# Antibody Fv variants against a bacterial DUF5678 domain-containing protein

The target was a DUF5678 domain-containing protein from Bacteria.

Target sequence (residues cited without a prefix): MSPHELIERAEETYRGVYQGALKDELERTAWGKFLIINVDTGEHLLADTRAEALRQFRARFPYAPSYVLRVGVLPVVA

Starting Fv (heavy chain H: and light chain L:, each numbered sequentially): VH: QVQLVQSGAEVKKPGASVKVSCKVSGYDADDYSIHWVRQAPGKGLEWMGGFNNFQGKIIYAQKFQGRVTMTEDTSTDTAYMELSSLRSEDTAVYYCATAPIGVIKLGYLGPWGQGTLVTVSS VL: QSVVTQPPSVSAAPGQKVTISCSGSSSNKGIYGVSWYQQLPGTAPKLLIYDVSKRPSGIPDRFSGSKSGTSATLGITGLQTGDEADYYCGTLDDSSWELVFGGGTKLTVL

Predicted starting complex, target first:
């Protein structure tokens, strides 16, 4: 799978997971926490820091591609 | 506002190593990753490596694989790039730059540090 | 080596419009997620455009980006003498996860 194909799959997985009621709930209860998503399955974890999110993810999904974001906070592109 | 402040210029002999530092302030370090780009005098930009959000680790450009190491010290908000076995072709300005975490698409960088001139001469 | 190509130079008078192309040789998607950078003489690069057409905060709307097929284009309208700089496109290589820059385009405002 090429990088561009993986990124497109990650976008589809992210939109399927981080939308609707789940997004609203996470933004209400977990604002500023890190959400990390298994790109292959849509399974996800929360953690207080990026390093912890990556550590927990790799322990549970040692071979899956990941996507990490901060709940409710889009990075400012300046 | 984000600032990236790099260490000062260095002069090295062929065969030596150089370690350039990049201190980030004005941002939460958990929101950004650091990439390194160099520019030889009168030449274009050349990406050296940085954190890949999908692989969950730092990826090095093939050209530098085996000669470059990139590390971060979260206690001081400082990233480092070390390049070994220097040659005259490694003379360049070395930049650090940020990439936001949580952006689906890769491939863009900003803000940037001021650059560090590394001169390799015999 | 670069997998994307830019013209080495372009020029136009103050107040005019210029475009700068960025052409890829990608196998199946063309140029993916193109970004544009301005490098004023003696300074670090500055992000102008990301994700083909989006502007970071603080970049005026006279800078624009677009894509058609395997090419991306940076547009600059209302040229000012302060726009005289080198301009680079960047894209993600579809085989290696590497960020690849074009060779750069020198803009002269005459």
């Amino acid at each position: 799978m090429s990088p561009h194909e993986l990124i497109e799959r990650a976008e589809e997985t992210y939109r399927g997971v981080y939308q609707g009621a789940l997004k609203d709930e996470l933004e209400r209860t977990a604002w500023g926490k890190f959400l990390i998503i298994n790109v292959d399955t849509g399974e996800h974890l929360l953690a207080d820091t990026r390093a912890e999110a990556l550590r927990q993810f790799r322990a549970r999904f040692p071979y899956a591609p990941s996507y990490v974001l901060r709940v409710g906070v889009l990075p400012v592109v300046a | 506002q984000v600032q990236l402040v790099q260490s000062g210029a260095e002069v090295k002999k062929p065969g030596a190593s150089v370690k350039v530092s990049c201190k980030v302030s004005g941002y939460d370090a958990d929101d950004y990753s650091i990439h390194w780009v160099r520019q030889a005098p009168g030449k274009g930009l050349e990406w050296m490596g940085g954190f890949n959000n999908f692989q969950g680790k730092i990826i090095y450009a093939q050209k530098f694989q085996g000669r470059v190491t990139m590390t971060e010290d979260t206690s001081t908000d400082t990233a480092y790039m070390e390049l070994s076995s220097l040659r005259s072709e490694d003379t360049a300005v070395y930049y650090c730059a940020t990439a936001p975490i949580g952006v689906i698409k890769l491939g863009y960088l900003g803000p940037w540090g001021q650059g560090t001139l590394v001169t390799v001469s015999s | 080596q670069s997998v994307v190509t830019q013209p080495p130079s372009v020029s136009a008078a103050p107040g005019q419009k210029v475009t700068i192309s960025c052409s890829g040789s990608s196998s199946n998607k063309g140029i993916y997620g193109v970004s544009w950078y301005q490098q004023l003489p003696g300074t670090a690069p500055k992000l102008l455009i990301y994700d083909v057409s989006k502007r970071p905060s603080g970049i005026p709307d006279r800078f624009s980006g677009s894509k058609s097929g395997t090419s991306a284009t940076l547009g600059i309208t209302g040229l000012q003498t302060g726009d005289e700089a080198d301009y680079y496109c960047g894209t993600l290589d579809d085989s290696s996860w590497e960020l690849v820059f074009g060779g750069g385009t020198k803009l002269t405002v005459l």

All structures and effects on binding were computational predictions rather than measurements.

## H:F54I/H:G56L

The CDR-H2 pair H:F54I/H:G56L was modeled, and it appeared to enhance binding. H:F54 had rested against I7, A10 and Y67; isoleucine contacted L6, I7 and P65 and kept the backbone hydrogen bond with S66. Where H:G56 had only grazed the target, leucine met I36, L54, F57 and S66, and its backbone bonded to R58. H:I104 also traded Y14 for I7. Covering a hydrophobic patch with leucine plausibly helped, although the replacements were not tested separately. This variant became the reference.

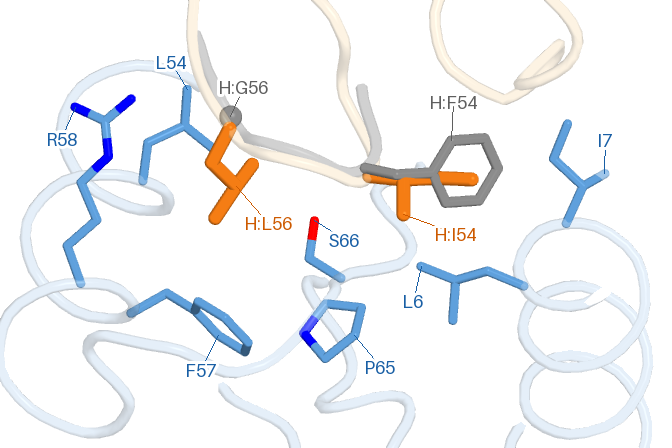
H:F54I/H:G56L near L6, I7, L54, F57 and S66, with old side chains gray, new ones orange and target residues blue. Each close-up shows one of several predicted models, with close polar atoms joined by dashes; the discussion ignores those that don't recur across predictions.

## L:I31L

Against the target, L:I31L made for an essentially unchanged binder in the prediction. Neither side chain at this CDR-L1 position held a steady target contact. Elsewhere, the H:L56 backbone bond to R58 and the H:I104 contact with I7 disappeared at no apparent cost. The reference was kept.

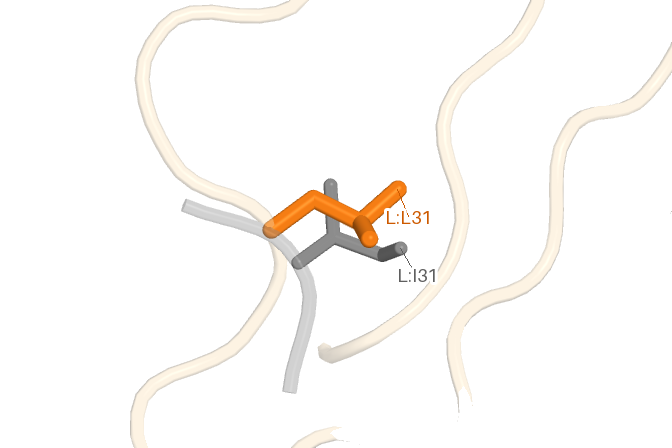
L:I31L, with no target residue close enough to be drawn.

## H:D31I

By the model's reckoning, H:D31I was a stronger binder than the reference. In CDR-H1, aspartate had formed a salt bridge with R70, whereas isoleucine lay against R70, V73 and P75. H:Y32 gained contact with P75 and a hydrogen bond to the V76 backbone, and H:N53 bonded to R50, while H:D30 and H:I101 lost their packing against R50. An exposed salt bridge competes with water, so covering this largely nonpolar loop was probably worth more. The variant became the reference.

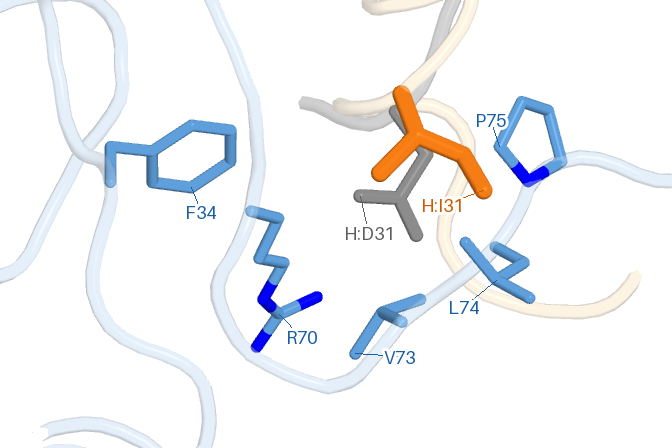
H:D31I beside F34, R70, V73, L74 and P75.

## H:N53P/H:L56F/L:D94V

With H:N53P/H:L56F/L:D94V engineered in, the Fv was predicted to be a far looser partner. Proline kept the backbone bond to S66 but lost the asparagine's bond to R50. H:F56 reached I36, A53, L54, F57 and V68, giving up S66 and R58. In CDR-L3, L:D94 had hydrogen-bonded to S2 and to both the side chain and backbone of H4; valine merely touched I7. Neighboring light-chain contacts with H4 went too. New contacts, including a salt bridge from H:E72 to R50, apparently did not offset the lost polar anchoring, though no single replacement could be blamed. The variant was dropped.

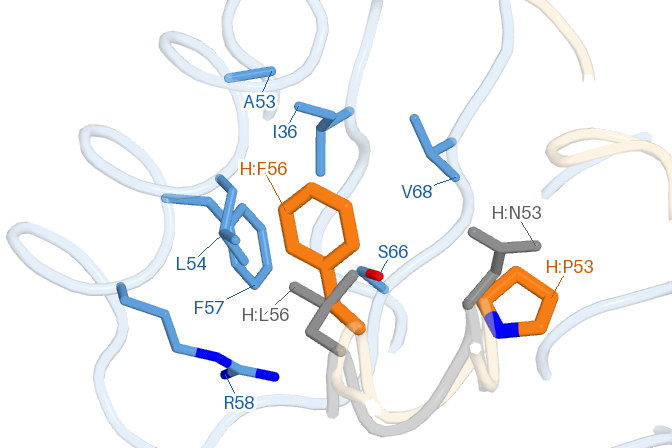
H:L56F and H:N53P near I36, A53, L54, F57, S66 and V68.

## H:K105R

When H:K105R was modeled in CDR-H3, binding appeared unaffected. Lysine had only brushed E11, while arginine formed salt bridges with E8 and E11; the L:L92 backbone bond to H4 was lost. The cost of stripping water from these charges may have canceled their attraction. The reference stood.

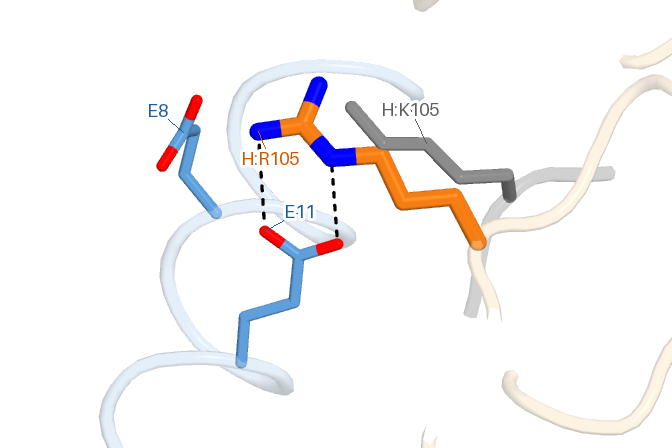
H:K105R beside E8 and E11.

## H:I54K

H:I54K made for a much worse predicted binder. Isoleucine had nestled against L6 and I7, with its backbone bonded to S66. With lysine, the complex could not be placed reliably, so its contacts were unknown. This lone replacement suggested that the nonpolar site accommodated a positive charge poorly. It was discarded.

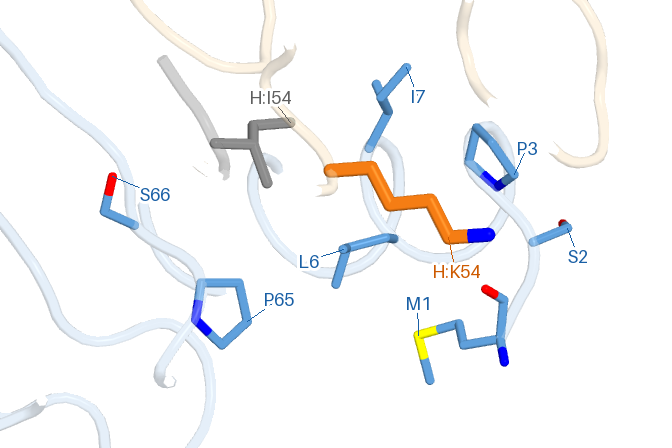
H:I54K laid onto the reference pose, near P3, L6, I7, P65 and S66.

## L:Y32F

The L:Y32F variant was reckoned as good a binder as the reference. Both rings at this CDR-L1 position leaned on H4 and I7, so the hydroxyl seemed dispensable. The bonds to H4 from the L:L92 backbone and from L:D94 lapsed, although L:D94 still held the H4 backbone. Tyrosine was retained.

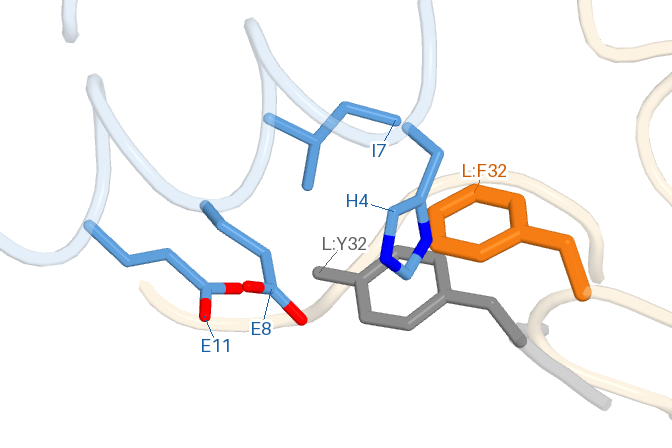
L:Y32F beside H4, I7, E8 and E11.

## H:D30E/H:F51Y/L:L92F

Once H:D30E/H:F51Y/L:L92F was introduced, the target was expected to find the Fv a much looser partner. In the reference, H:D30 had touched F34, H:F51 had touched L54, and the L:L92 backbone had bonded to H4. No dependable arrangement emerged for the variant. All three side chains grew, so crowding was possible, but no contacts were available to test that idea. None was kept.

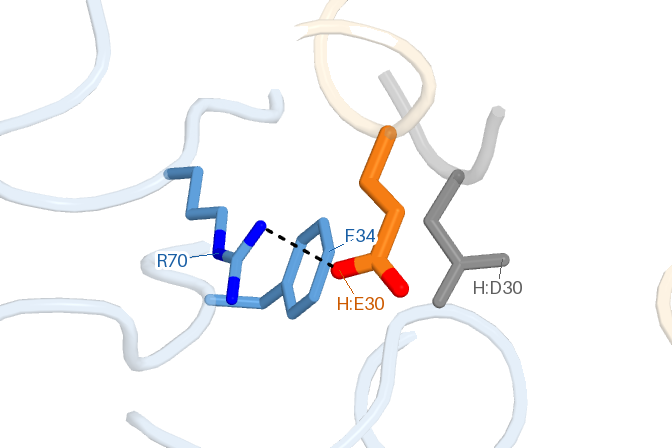
H:D30E near F34 and R70.

## H:L56D/L:L92D/L:D94E

The modeled combination H:L56D/L:L92D/L:D94E appeared to impair binding severely, and its placement on the target was uncertain. Aspartate replaced the leucine covering L54 and F57, a likely mismatch with that hydrophobic surface. The light-chain replacements added a charge near H4 and lengthened the side chain that had bonded to S2 and H4. Any of these could have contributed. The reference was unchanged.

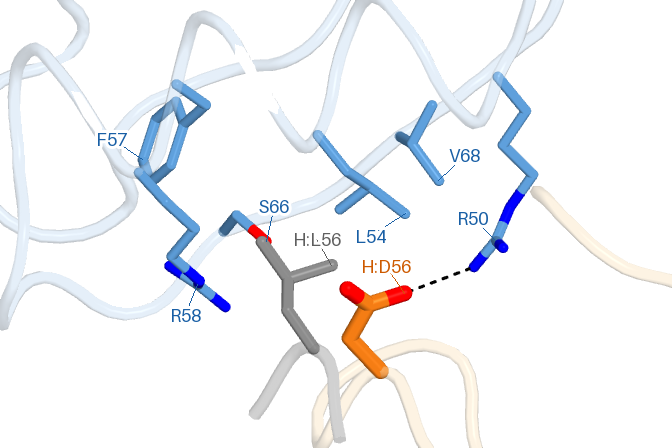
H:L56D near R50, L54, F57, R58, S66 and V68.

## H:I54F/L:D93G

Against the target, H:I54F/L:D93G made for a far worse computed binder. The restored phenylalanine kept I7 and the S66 backbone bond, but exchanged L6 for A10. Position L:93 only skimmed P3 with either residue, yet neighboring L:D94 lost its bond to the H4 backbone. Glycine may have loosened CDR-L3, or the ring may have fitted less well than isoleucine; the pair could not distinguish these explanations. Both were set aside.

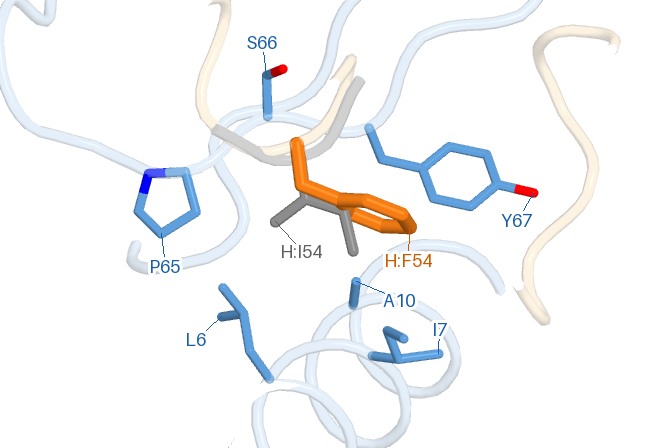
H:I54F near L6, I7, A10, P65, S66 and Y67.

## H:Q55E/H:K57D

By the model's estimate, H:Q55E/H:K57D bound about as well as the reference. Before and after, these CDR-H2 positions made only glancing contact, H:55 with L6 and H:57 with R58. Aspartate formed no salt bridge with R58, suggesting that a complementary charge merely nearby offered little. Neither replacement was carried forward.

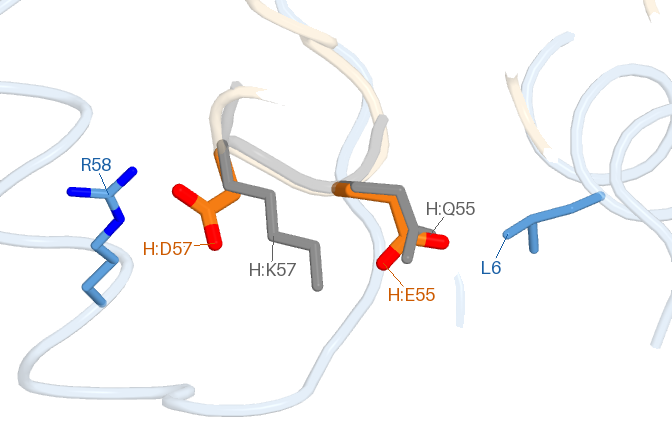
H:Q55E/H:K57D near L6 and R58.

## H:S33W/H:L106V/L:L92Y

With H:S33W/H:L106V/L:L92Y built in, the Fv was predicted to be an unchanged partner. Tryptophan in CDR-H1 traded serine's hydrogen bond to R50 for packing against R50 and L54. Valine preserved the CDR-H3 contact with I7, while L:Y92 lost the backbone bond to H4 and made no lasting contact. H:E72 gained a salt bridge with R50, but H:N53 lost its bond there, L:Y32 left I7, and L:D94 lost one bond to H4. Gains and losses may have balanced. The reference stayed.

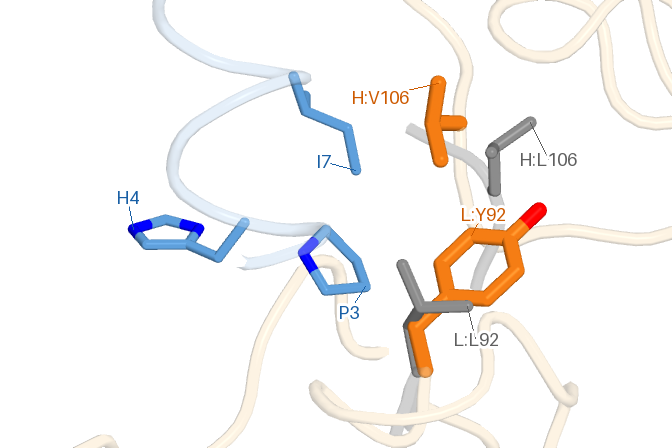
L:L92Y and H:L106V near P3, H4 and I7.

## H:F51H/L:S57K

Modeling H:F51H/L:S57K appeared to leave binding unaffected. Histidine exchanged the phenylalanine's contact with L54 for a hydrogen bond to R50, and the backbone bond to R58 passed from H:L56 to H:Q55. In CDR-L2, lysine lost serine's contact with A78 but kept the backbone pairing with V77, which needs no particular side chain. The variant was not adopted.

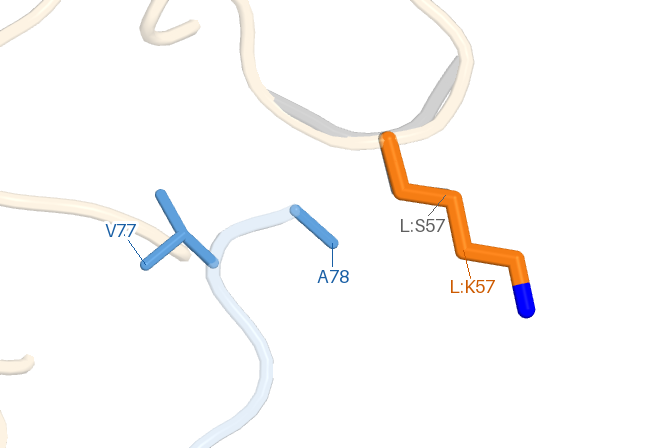
L:S57K beside V77 and A78.

## H:I31L/H:G110M/L:D94Y

H:I31L/H:G110M/L:D94Y made for a much worse binder in the model. Leucine kept R70 and P75 but swapped V73 for F34. Methionine in CDR-H3 just reached V77 and A78, where glycine had made no steady contact. L:Y94 lay against H4 and I7 without the aspartate's hydrogen bonds, and L:L92 also lost its bond to H4. New contacts from H:D30 and H:I101 to R50 evidently did not compensate. The L:D94 network was again a suspect, though not isolated. The reference was retained.

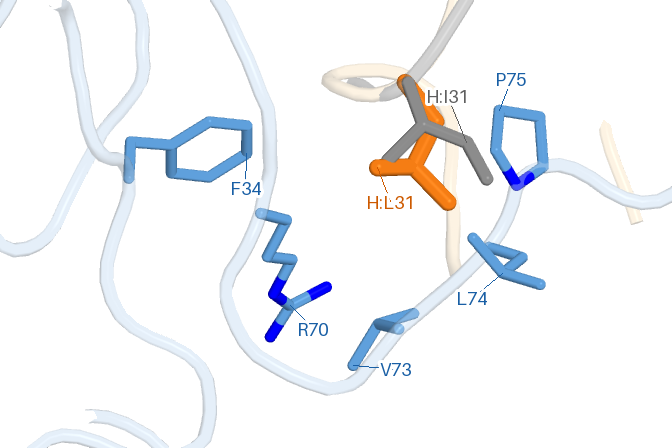
H:I31L near F34, R70, V73, L74 and P75.

## H:F51M/H:L56R/H:G102A

The H:F51M/H:L56R/H:G102A variant was reckoned a far weaker binder than the reference, and no trustworthy complex was obtained. H:F51 and H:L56 had both covered L54, and arginine would bring positive charge to this patch, close to R50 and R58. In CDR-H3, H:G102 had used its backbone to bond with Y67 and V68, a close approach that even a methyl group might disturb. These causes remained conjectural. The variant was dropped.

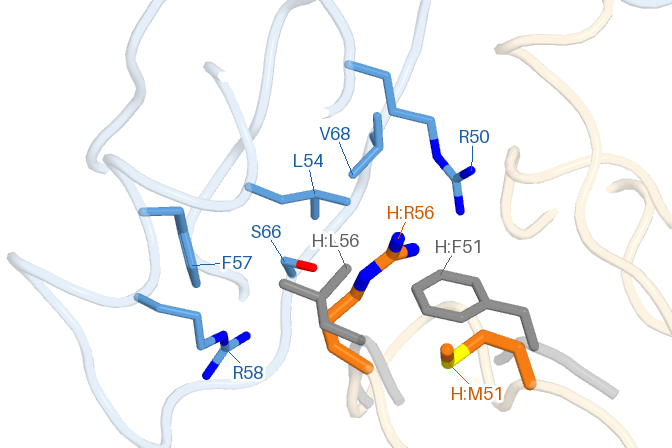
H:L56R and H:F51M near R50, L54, F57, R58, S66 and V68.

## H:Y27R/L:I31L/L:P56A

With H:Y27R/L:I31L/L:P56A engineered in, the target was predicted to find the Fv a tighter partner. Neither H:27 in CDR-H1 nor L:31 held a steady target contact before or after, and L:I31L alone had earlier been neutral. In CDR-L2, proline had touched V77 and A78; alanine touched only A78, which framework residue L:L47 now also reached. L:Y32 left I7, and L:L92 and L:D94 each lost a bond to H4. The smaller residue may have let the target's C-terminus settle differently, but the contacts did not clearly explain the gain. This variant became the reference.

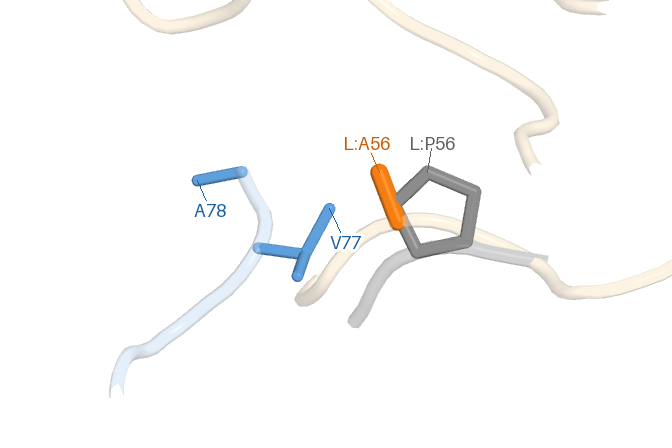
L:P56A beside V77 and A78.

## Final design and the target's preferences

The best design carried H:Y27R/H:D31I/H:F54I/H:G56L/L:I31L/L:P56A. It was predicted to bind far better than the starting Fv, with a confidently modeled interface.

Final sequences: VH: QVQLVQSGAEVKKPGASVKVSCKVSGRDADIYSIHWVRQAPGKGLEWMGGFNNIQLKIIYAQKFQGRVTMTEDTSTDTAYMELSSLRSEDTAVYYCATAPIGVIKLGYLGPWGQGTLVTVSS VL: QSVVTQPPSVSAAPGQKVTISCSGSSSNKGLYGVSWYQQLPGTAPKLLIYDVSKRASGIPDRFSGSKSGTSATLGITGLQTGDEADYYCGTLDDSSWELVFGGGTKLTVL

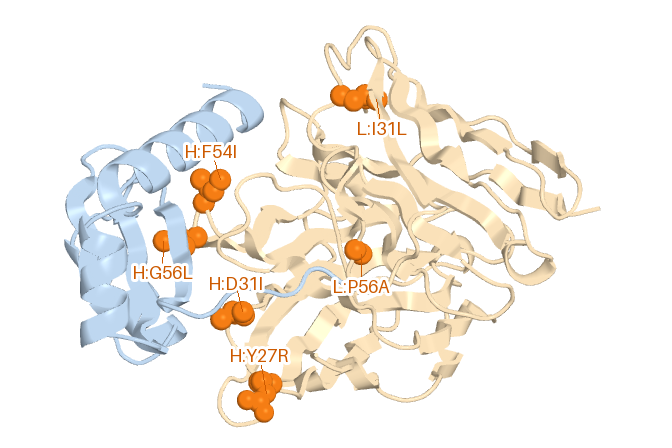
The final complex, with the target pale blue, the binder pale orange and side chains differing from the start as orange spheres.

The predictions favored aliphatic side chains on three largely nonpolar patches: isoleucine at H:31 against F34, R70, V73 and P75, isoleucine at H:54 against L6 and I7, and leucine at H:56 against L54 and F57. Only H:D31I improved the design in isolation. H:L106 and L:W97 added hydrophobic cover at I7, while H:Y108, L:Y50, L:L47 and the small L:A56 gathered around V77 and A78.

Polar contacts framed these patches. The backbones of H:I54, H:G102 and L:S57 paired with S66, V68 and V77, respectively. H:D28 and H:D30 supplied acidic partners for R70, and H:S33 and H:N53 bonded to R50, although that pair of bonds proved exchangeable for other contacts. The predictions also favored keeping aspartate at L:94, bonded to S2 and the H4 backbone. Every large loss with an interpretable structure lacked that bond to the H4 backbone, though always with several replacements present.

The clearest thing to avoid was lysine at H:54. Charged or aromatic residues at H:56, replacements of L:D94, glycine at L:93 and alanine at H:102 warranted caution, having appeared only in combinations that fared much worse. Charge changes at the rim, even with new salt bridges, brought no predicted gain. Overall, the predictions favored covering the nonpolar patches with well-fitting aliphatic side chains while preserving the surrounding backbone hydrogen bonds.